Mutating a nanobody against 8-oxo-dGTP diphosphatase

The target is 8-oxo-dGTP diphosphatase from Ligilactobacillus: MLKVAASVIVKDGKILAARRKAERIGGGYWEFPGGKVEANETPKQACQREVLEELGDEAEILERLKVKRHYQTPYGSLEIDFFWTRLKTFNLKHVAASEYRWLTKEELWDVDWLEASKPAVSLIAQTNLEKYDE

The starting binder is a nanobody, numbered sequentially along its chain: EVQLLESGGGEVQPGGSLRLSCAASGFTFSDFIMSWYRQAPGKQREWVSHIRKDGITYYAESVKGRFTISRDNAKNTLYLQMSSLRAEDTAVYYCARIEVIGYIEFVVWGQGTLVTVKP

A model of the two together, with the target as the first chain:
Amino acid sequence: MLKVAASVIVKDGKILAARRKAERIGGGYWEFPGGKVEANETPKQACQREVLEELGDEAEILERLKVKRHYQTPYGSLEIDFFWTRLKTFNLKHVAASEYRWLTKEELWDVDWLEASKPAVSLIAQTNLEKYDE
Amino acid sequence: EVQLLESGGGEVQPGGSLRLSCAASGFTFSDFIMSWYRQAPGKQREWVSHIRKDGITYYAESVKGRFTISRDNAKNTLYLQMSSLRAEDTAVYYCARIEVIGYIEFVVWGQGTLVTVKP
Repeated sequence: MLKVAASVIVKDGKILAARRKAERIGGGYWEFPGGKVEANETPKQACQREVLEELGDEAEILERLKVKRHYQTPYGSLEIDFFWTRLKTFNLKHVAASEYRWLTKEELWDVDWLEASKPAVSLIAQTNLEKYDE
Repeated sequence: EVQLLESGGGEVQPGGSLRLSCAASGFTFSDFIMSWYRQAPGKQREWVSHIRKDGITYYAESVKGRFTISRDNAKNTLYLQMSSLRAEDTAVYYCARIEVIGYIEFVVWGQGTLVTVKP
């Protein structure tokens, strides 16, 4: 029923993490840029839209991270897709989050991730980022 | 069944203090983010403060330094200590159980307790 798409943005062997603003539910926790997939768009299109809205940049959305997608929750079924993502300019505008960090693999667990992000973080730790770093 | 029962509201003079309580039942209290929201007459419900499972706290700018959120996991109770109260703090205050699942936010609301700060 609910669909979410998020972007794992790679630059120079690092990935971009965004800290939710305190006033949001889950405020203070970290996540990958993303959000709900709207009607009449694909998960990849949602990633492109969210990157433009949240970061002010264009994105090339690459392949999906191979992590668990489907969850049953007390509120219904949920589908989450994470996509390897390359930005066009990397001239970021910080409008949606309270803080952004570029994390190395060694730093991945230095921040408190939302639970839904953790499977992606674990996969990132095991992945050669050079494939997506261009 | 999940229940959130607020108490401690009332009338207070400007500069006064109140302590709100929220008694929780029907779920494992220590597993959840707990929060206070408020709704003034004719306005949207707004976030006041939340406290994480590990005890880390966050506050709206309008209440920072004046309000203190805390939790007692042994008593399944959430608290809001309010001090230096102002007229703009007049609102119904709601206890909330917070859950974020897959970027989606889920909230269970209490029934609310009225705080009136007299002019």

Every structure and every effect on binding described here is a computational prediction rather than a measurement.

Problem: Would Tyr58His/Glu105Ile, in CDR2 and CDR3, leave the nanobody binding the target any differently from the starting design?

Solution: Yes, more weakly, by prediction. Binder Tyr58 rests against target Ala22 and Gly28, while binder Glu105 forms salt bridges with target Arg20 and Arg24 and touches Ile25. The mutant cannot be placed reliably on the target. Losing the charge that pairs with the arginines is a plausible cause, but the two mutations are not separated here. The starting design remains the current lead.

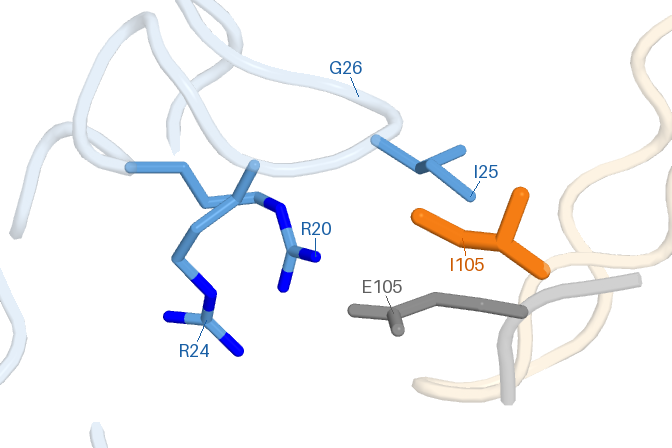
Glu105Ile is shown with the old side chain in gray, the new one in orange, and target Arg20, Arg24, Ile25 and Gly26 in blue. Throughout, dashed lines are the polar contacts of just the one model drawn; the text counts only contacts that most of the models share.

Problem: Which bin does Val108Trp, in CDR3, belong in: stronger binder, weaker binder, or no change?

Solution: No change is predicted. Neither valine nor the much larger tryptophan makes lasting contact with the target, which probably explains the tolerance. Val108 stays.

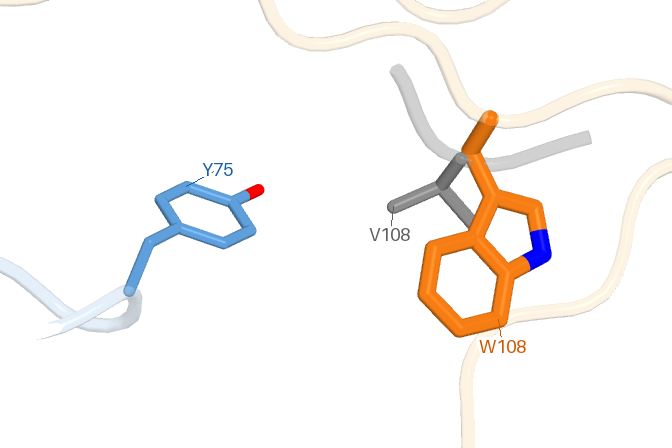
Val108Trp is shown with target Tyr75.

Problem: If Arg52Gln were made in CDR2, would you call the result a stronger or weaker binder?

Solution: Neither; predicted binding is comparable to before. The arginine lies against target Tyr29 and Asp112, forming a salt bridge with the latter. Glutamine gives up Asp112 but keeps Tyr29 and adds a hydrogen bond to the backbone of target Gly27. One polar interaction may compensate for the other. The mutation is not kept.

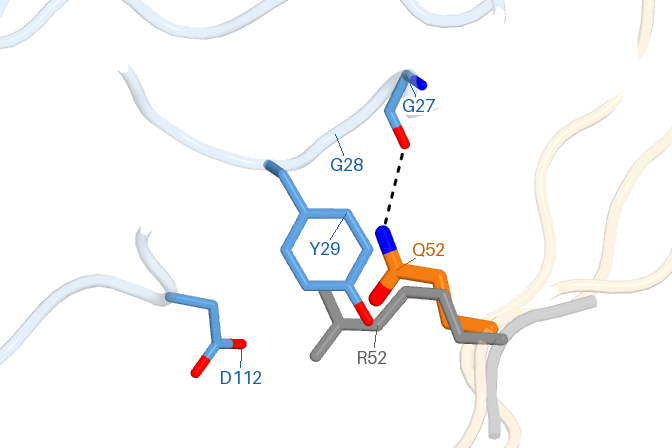
Arg52Gln is shown with target Gly27, Gly28, Tyr29 and Asp112.

Problem: Does Phe106Leu, in CDR3, reduce binding to the target?

Solution: Yes, it reduces predicted binding. The phenylalanine sits against target Tyr75, and with leucine the model finds no dependable arrangement of the complex. Leucine is also hydrophobic, so its short, branched shape may be a poorer match for the target's ring. The mutant is dropped.

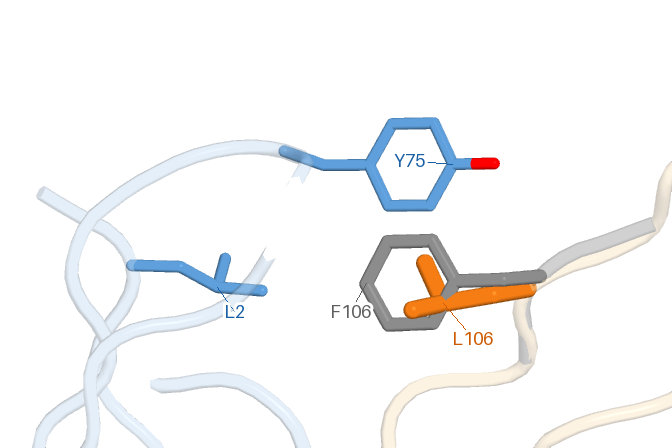
Phe106Leu is shown with target Leu2 and Tyr75.

Problem: Would Tyr103Ser, in CDR3, make the nanobody bind any differently from the current lead?

Solution: No, essentially no differently, as modelled. The tyrosine contacts target Val4, Ala6, Glu31, Phe32 and Gly34, and hydrogen bonds to Ser117 and the Phe32 backbone. Serine replaces all this with a hydrogen bond to target Glu31, while binder Ile101 gains contact with target Leu78. These gains may offset the lost packing, and a large ring seems dispensable here. Serine is not adopted.

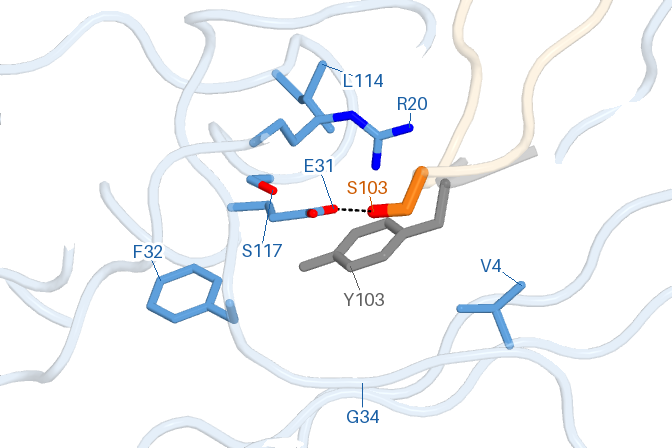
Tyr103Ser is shown with target residues including Val4, Glu31, Phe32, Gly34 and Ser117.

Problem: Where would you sort Phe106Tyr: stronger binder, weaker binder, or no change?

Solution: Stronger binder, by a large predicted margin. Both rings lie against target Tyr75, so the contacts do not explain the gain. The added hydroxyl might suit a partly exposed site, but no new hydrogen bond to the target appears. This mutant becomes the current lead.

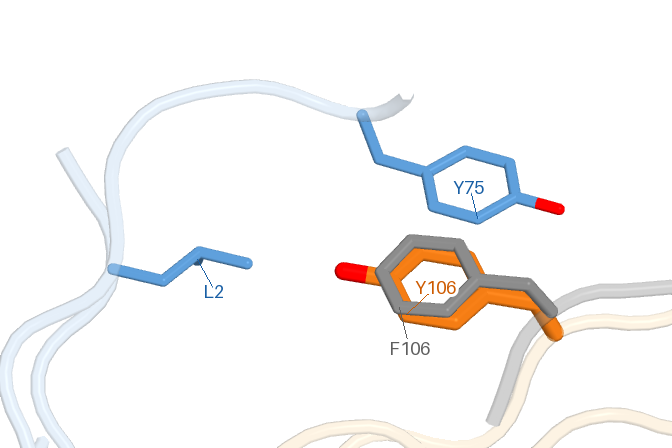
Phe106Tyr is shown with target Leu2 and Tyr75.

Problem: If Ile98Pro were made in CDR3, would you expect a stronger or weaker binder?

Solution: Stronger, the prediction says. Proline touches target Ile25 just as isoleucine does. Elsewhere, binder Ile33 in CDR1 regains a contact with target Tyr29 that is also seen in the starting design. A small shift in how the loops sit may be responsible. The current lead now carries Pro98 and Tyr106.

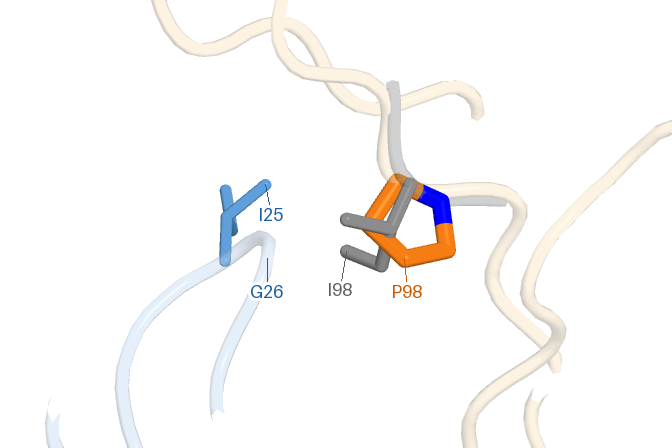
Ile98Pro is shown with target Ile25 and Gly26.

Problem: Does Pro98His reduce binding to the target?

Solution: No, computed binding holds. Histidine keeps the contact with target Ile25. Since two such different residues do equally well, proline's rigidity is unlikely to be the whole reason it improves on isoleucine. Pro98 stays.

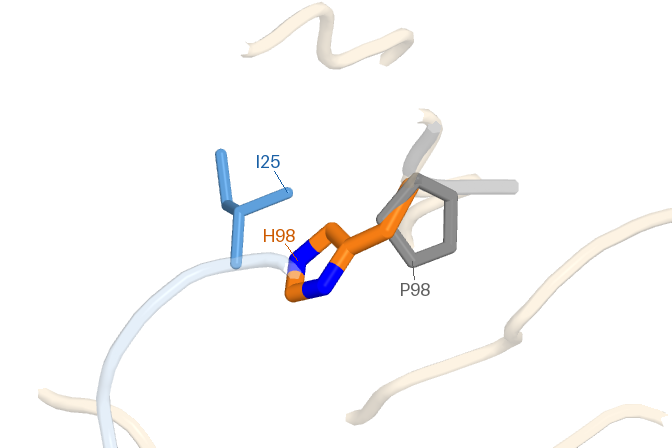
Pro98His is shown with target Ile25.

Problem: Would Arg97Tyr, in CDR3, leave binding any different from that of the current lead?

Solution: Yes, it is predicted to be far weaker. The arginine hydrogen bonds to target Tyr75, whereas the mutant yields no trustworthy bound structure. A stiff ring probably cannot reproduce the reach and bonding geometry of the long, flexible arginine. Arg97 is retained.

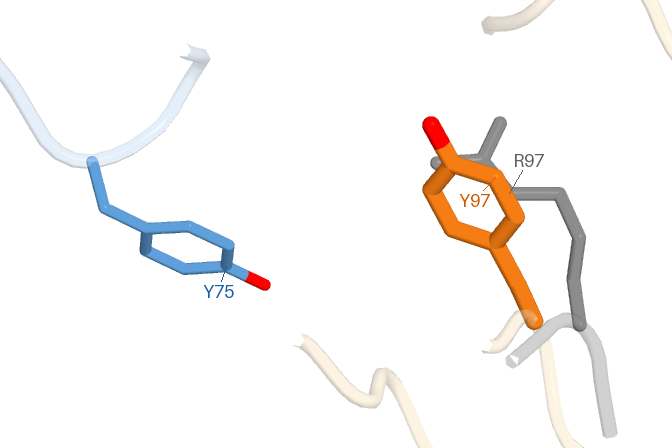
Arg97Tyr is shown with target Tyr75.

Problem: Which bin fits Ile33Gly/Tyr106Arg, in CDR1 and CDR3: stronger binder, weaker binder, or no change?

Solution: Weaker binder, with a large predicted loss. Glycine has no side chain to replace the isoleucine against target Tyr29. Binder Arg106 still meets target Tyr75, but with a charged chain in place of a ring. Binder His50 also loses its packing and backbone hydrogen bond with target Gly27, suggesting that the disturbance spreads. Neither mutation can be blamed alone, and both are discarded.

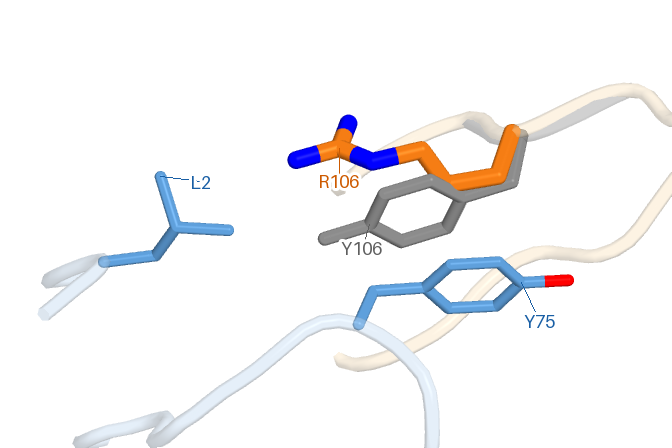
Tyr106Arg is shown with target Leu2 and Tyr75.

Problem: If Glu105Met were made, would you call the result a stronger or weaker binder?

Solution: Much weaker, as computed. Methionine preserves the contact with target Ile25 but cannot form the salt bridges to target Arg20 and Arg24. This points to the negative charge as the important feature, in agreement with the earlier mutant containing Glu105Ile. Glu105 stays.

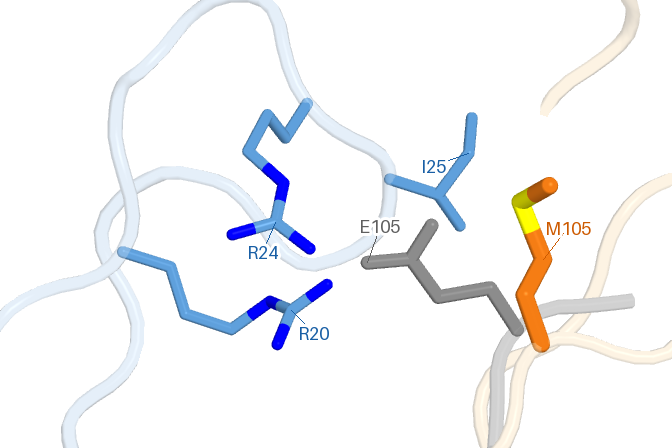
Glu105Met is shown with target Arg20, Arg24 and Ile25.

Problem: Does Glu99Leu/Tyr106His, both in CDR3, reduce binding to the target?

Solution: Yes, it sharply reduces predicted binding. Binder Glu99 hydrogen bonds to target Tyr75, while leucine only grazes that residue and Ile25. Binder His106 keeps a ring against target Tyr75, though a smaller one. The missing hydrogen bond is the more visible change, but either mutation could contribute. Neither is carried forward.

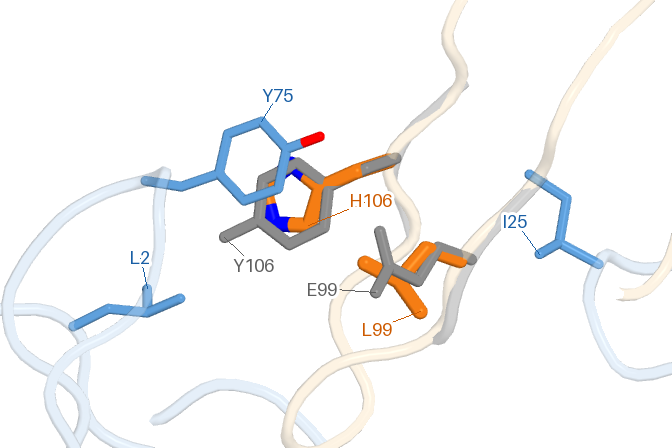
Glu99Leu and Tyr106His are shown with target Leu2, Ile25 and Tyr75.

Problem: Would Arg52Val make the nanobody bind any differently from the current lead?

Solution: Yes, far more weakly in the model. In the current lead, the arginine packs against target Tyr29 and Asp112, with a hydrogen bond to the first and a salt bridge to the second. Valine scarcely reaches target Gly27 and Tyr29. Because glutamine is tolerated in the starting design, length and polarity may matter more here than charge itself. Arg52 remains.

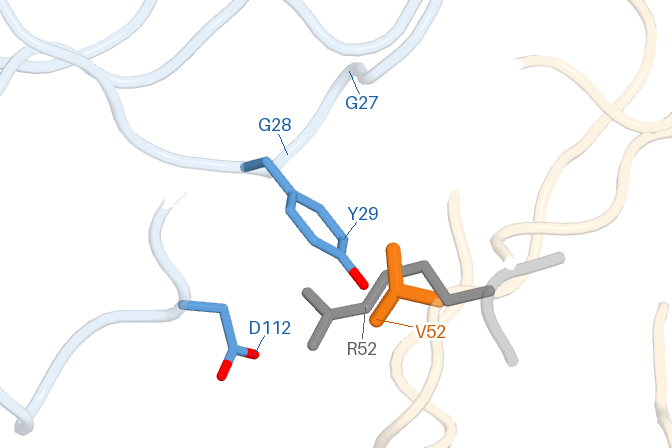
Arg52Val is shown with target Gly27, Gly28, Tyr29 and Asp112.

Problem: How would you sort Glu99Phe: stronger binder, weaker binder, or no change?

Solution: Weaker binder, and the computed drop is large. Phenylalanine loses the hydrogen bond to target Tyr75 and merely brushes it and Ile25. Binder Ile101 also comes away from target Tyr75. This single mutation suggests that hydrophobic bulk cannot replace a hydrogen bond acceptor at position 99, which also fits the leucine result. Glu99 is kept.

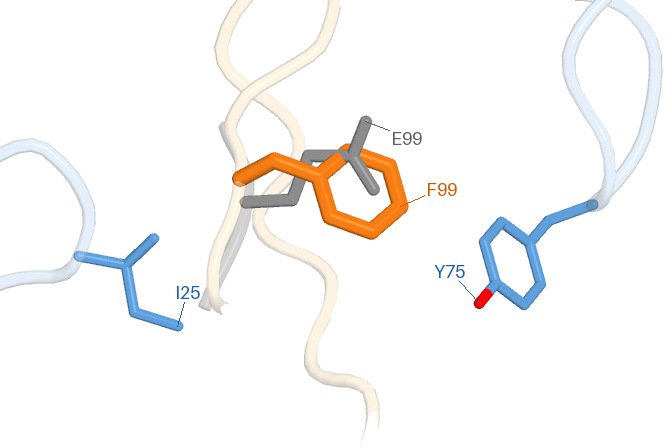
Glu99Phe is shown with target Ile25 and Tyr75.

Problem: If Tyr106Met were made, would the binder be stronger or weaker?

Solution: Weaker, by prediction. Methionine still lies against target Tyr75, so the contacts alone do not account for the loss. With phenylalanine also falling short, tyrosine's combination of ring and hydroxyl may be what suits this site. The current lead is unchanged.

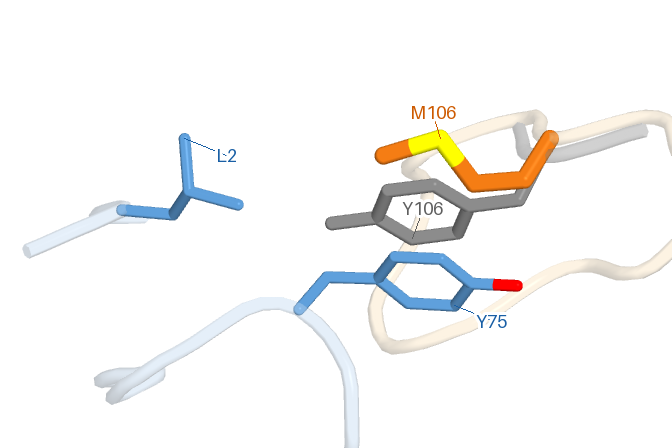
Tyr106Met is shown with target Leu2 and Tyr75.

Problem: Does Tyr103Lys/Val107Ile, both in CDR3, reduce binding to the target?

Solution: No, it increases predicted binding. Lysine gives up the tyrosine's packing against target Ala6, Phe32 and Gly35, but keeps Val4, Gly34 and the hydrogen bond to the Phe32 backbone. It also turns the contact with target Glu31 into a salt bridge. Binder Ile107, slightly larger than valine, continues to touch target Ile25. The charge pair is a likely contributor, although neither mutation is tested alone. Both enter the current lead.

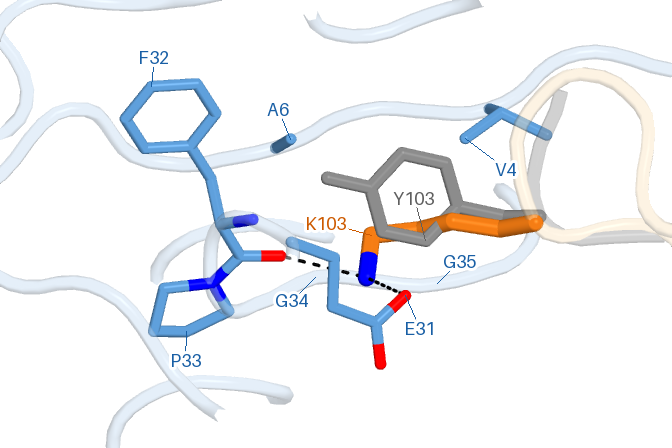
Tyr103Lys is shown with target Val4, Ala6 and Glu31 through Gly35.

Problem: Would His50Ser, in CDR2, leave the nanobody binding any differently from the current lead?

Solution: Yes, it is expected to bind more weakly. The histidine rests on target Gly27 and hydrogen bonds to its backbone, while serine makes no persistent contact. Serine can form hydrogen bonds but is probably too short to span this gap. His50 stays.

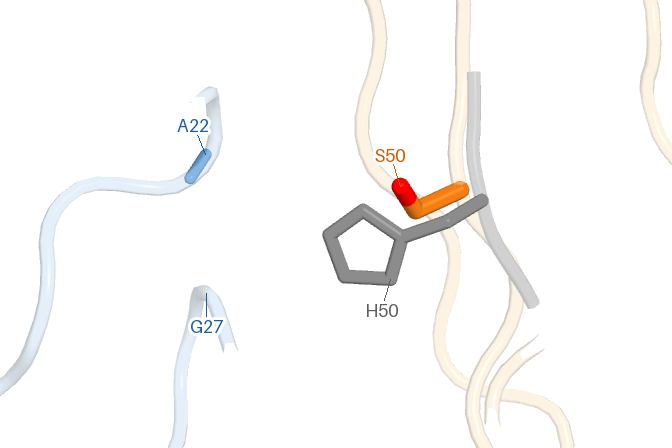
His50Ser is shown with target Ala22 and Gly27.

The best design overall is Ile98Pro/Tyr103Lys/Phe106Tyr/Val107Ile, which has a confidently modelled interface and is predicted to bind far more strongly than the starting nanobody.

Its sequence is: EVQLLESGGGEVQPGGSLRLSCAASGFTFSDFIMSWYRQAPGKQREWVSHIRKDGITYYAESVKGRFTISRDNAKNTLYLQMSSLRAEDTAVYYCARPEVIGKIEYIVWGQGTLVTVKP

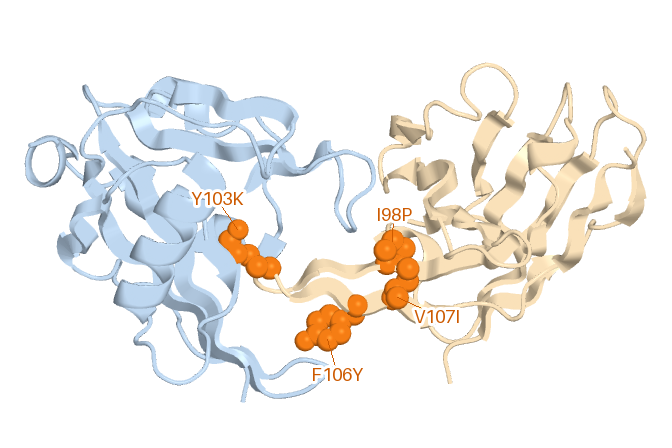
The whole final complex is shown with the target in pale blue, the binder in pale orange, and the side chains that differ from the start as orange spheres.

The predictions favor a binder whose CDR3 surrounds target Tyr75, with hydrogen bonds from Arg97 and Glu99 and packing from Ile101 and Tyr106. They also favor complementary charges: binder Glu105 facing target Arg20 and Arg24 and, less certainly because it arrives together with Ile107, binder Lys103 facing target Glu31. Binder Pro98, Val100 and Ile107 cover target Ile25, and histidine serves about as well as proline at position 98.

In CDR2, the predictions favor polar side chains with enough reach: His50 for the backbone of target Gly27, and arginine or possibly glutamine at position 52 beside target Tyr29. Binder position 108 makes no stable contact and tolerates extra bulk. The changes to avoid, by these predictions, are hydrophobic replacements for Glu99 or Glu105, short side chains at 50 or 52, tyrosine at 97, and leucine or methionine at 106.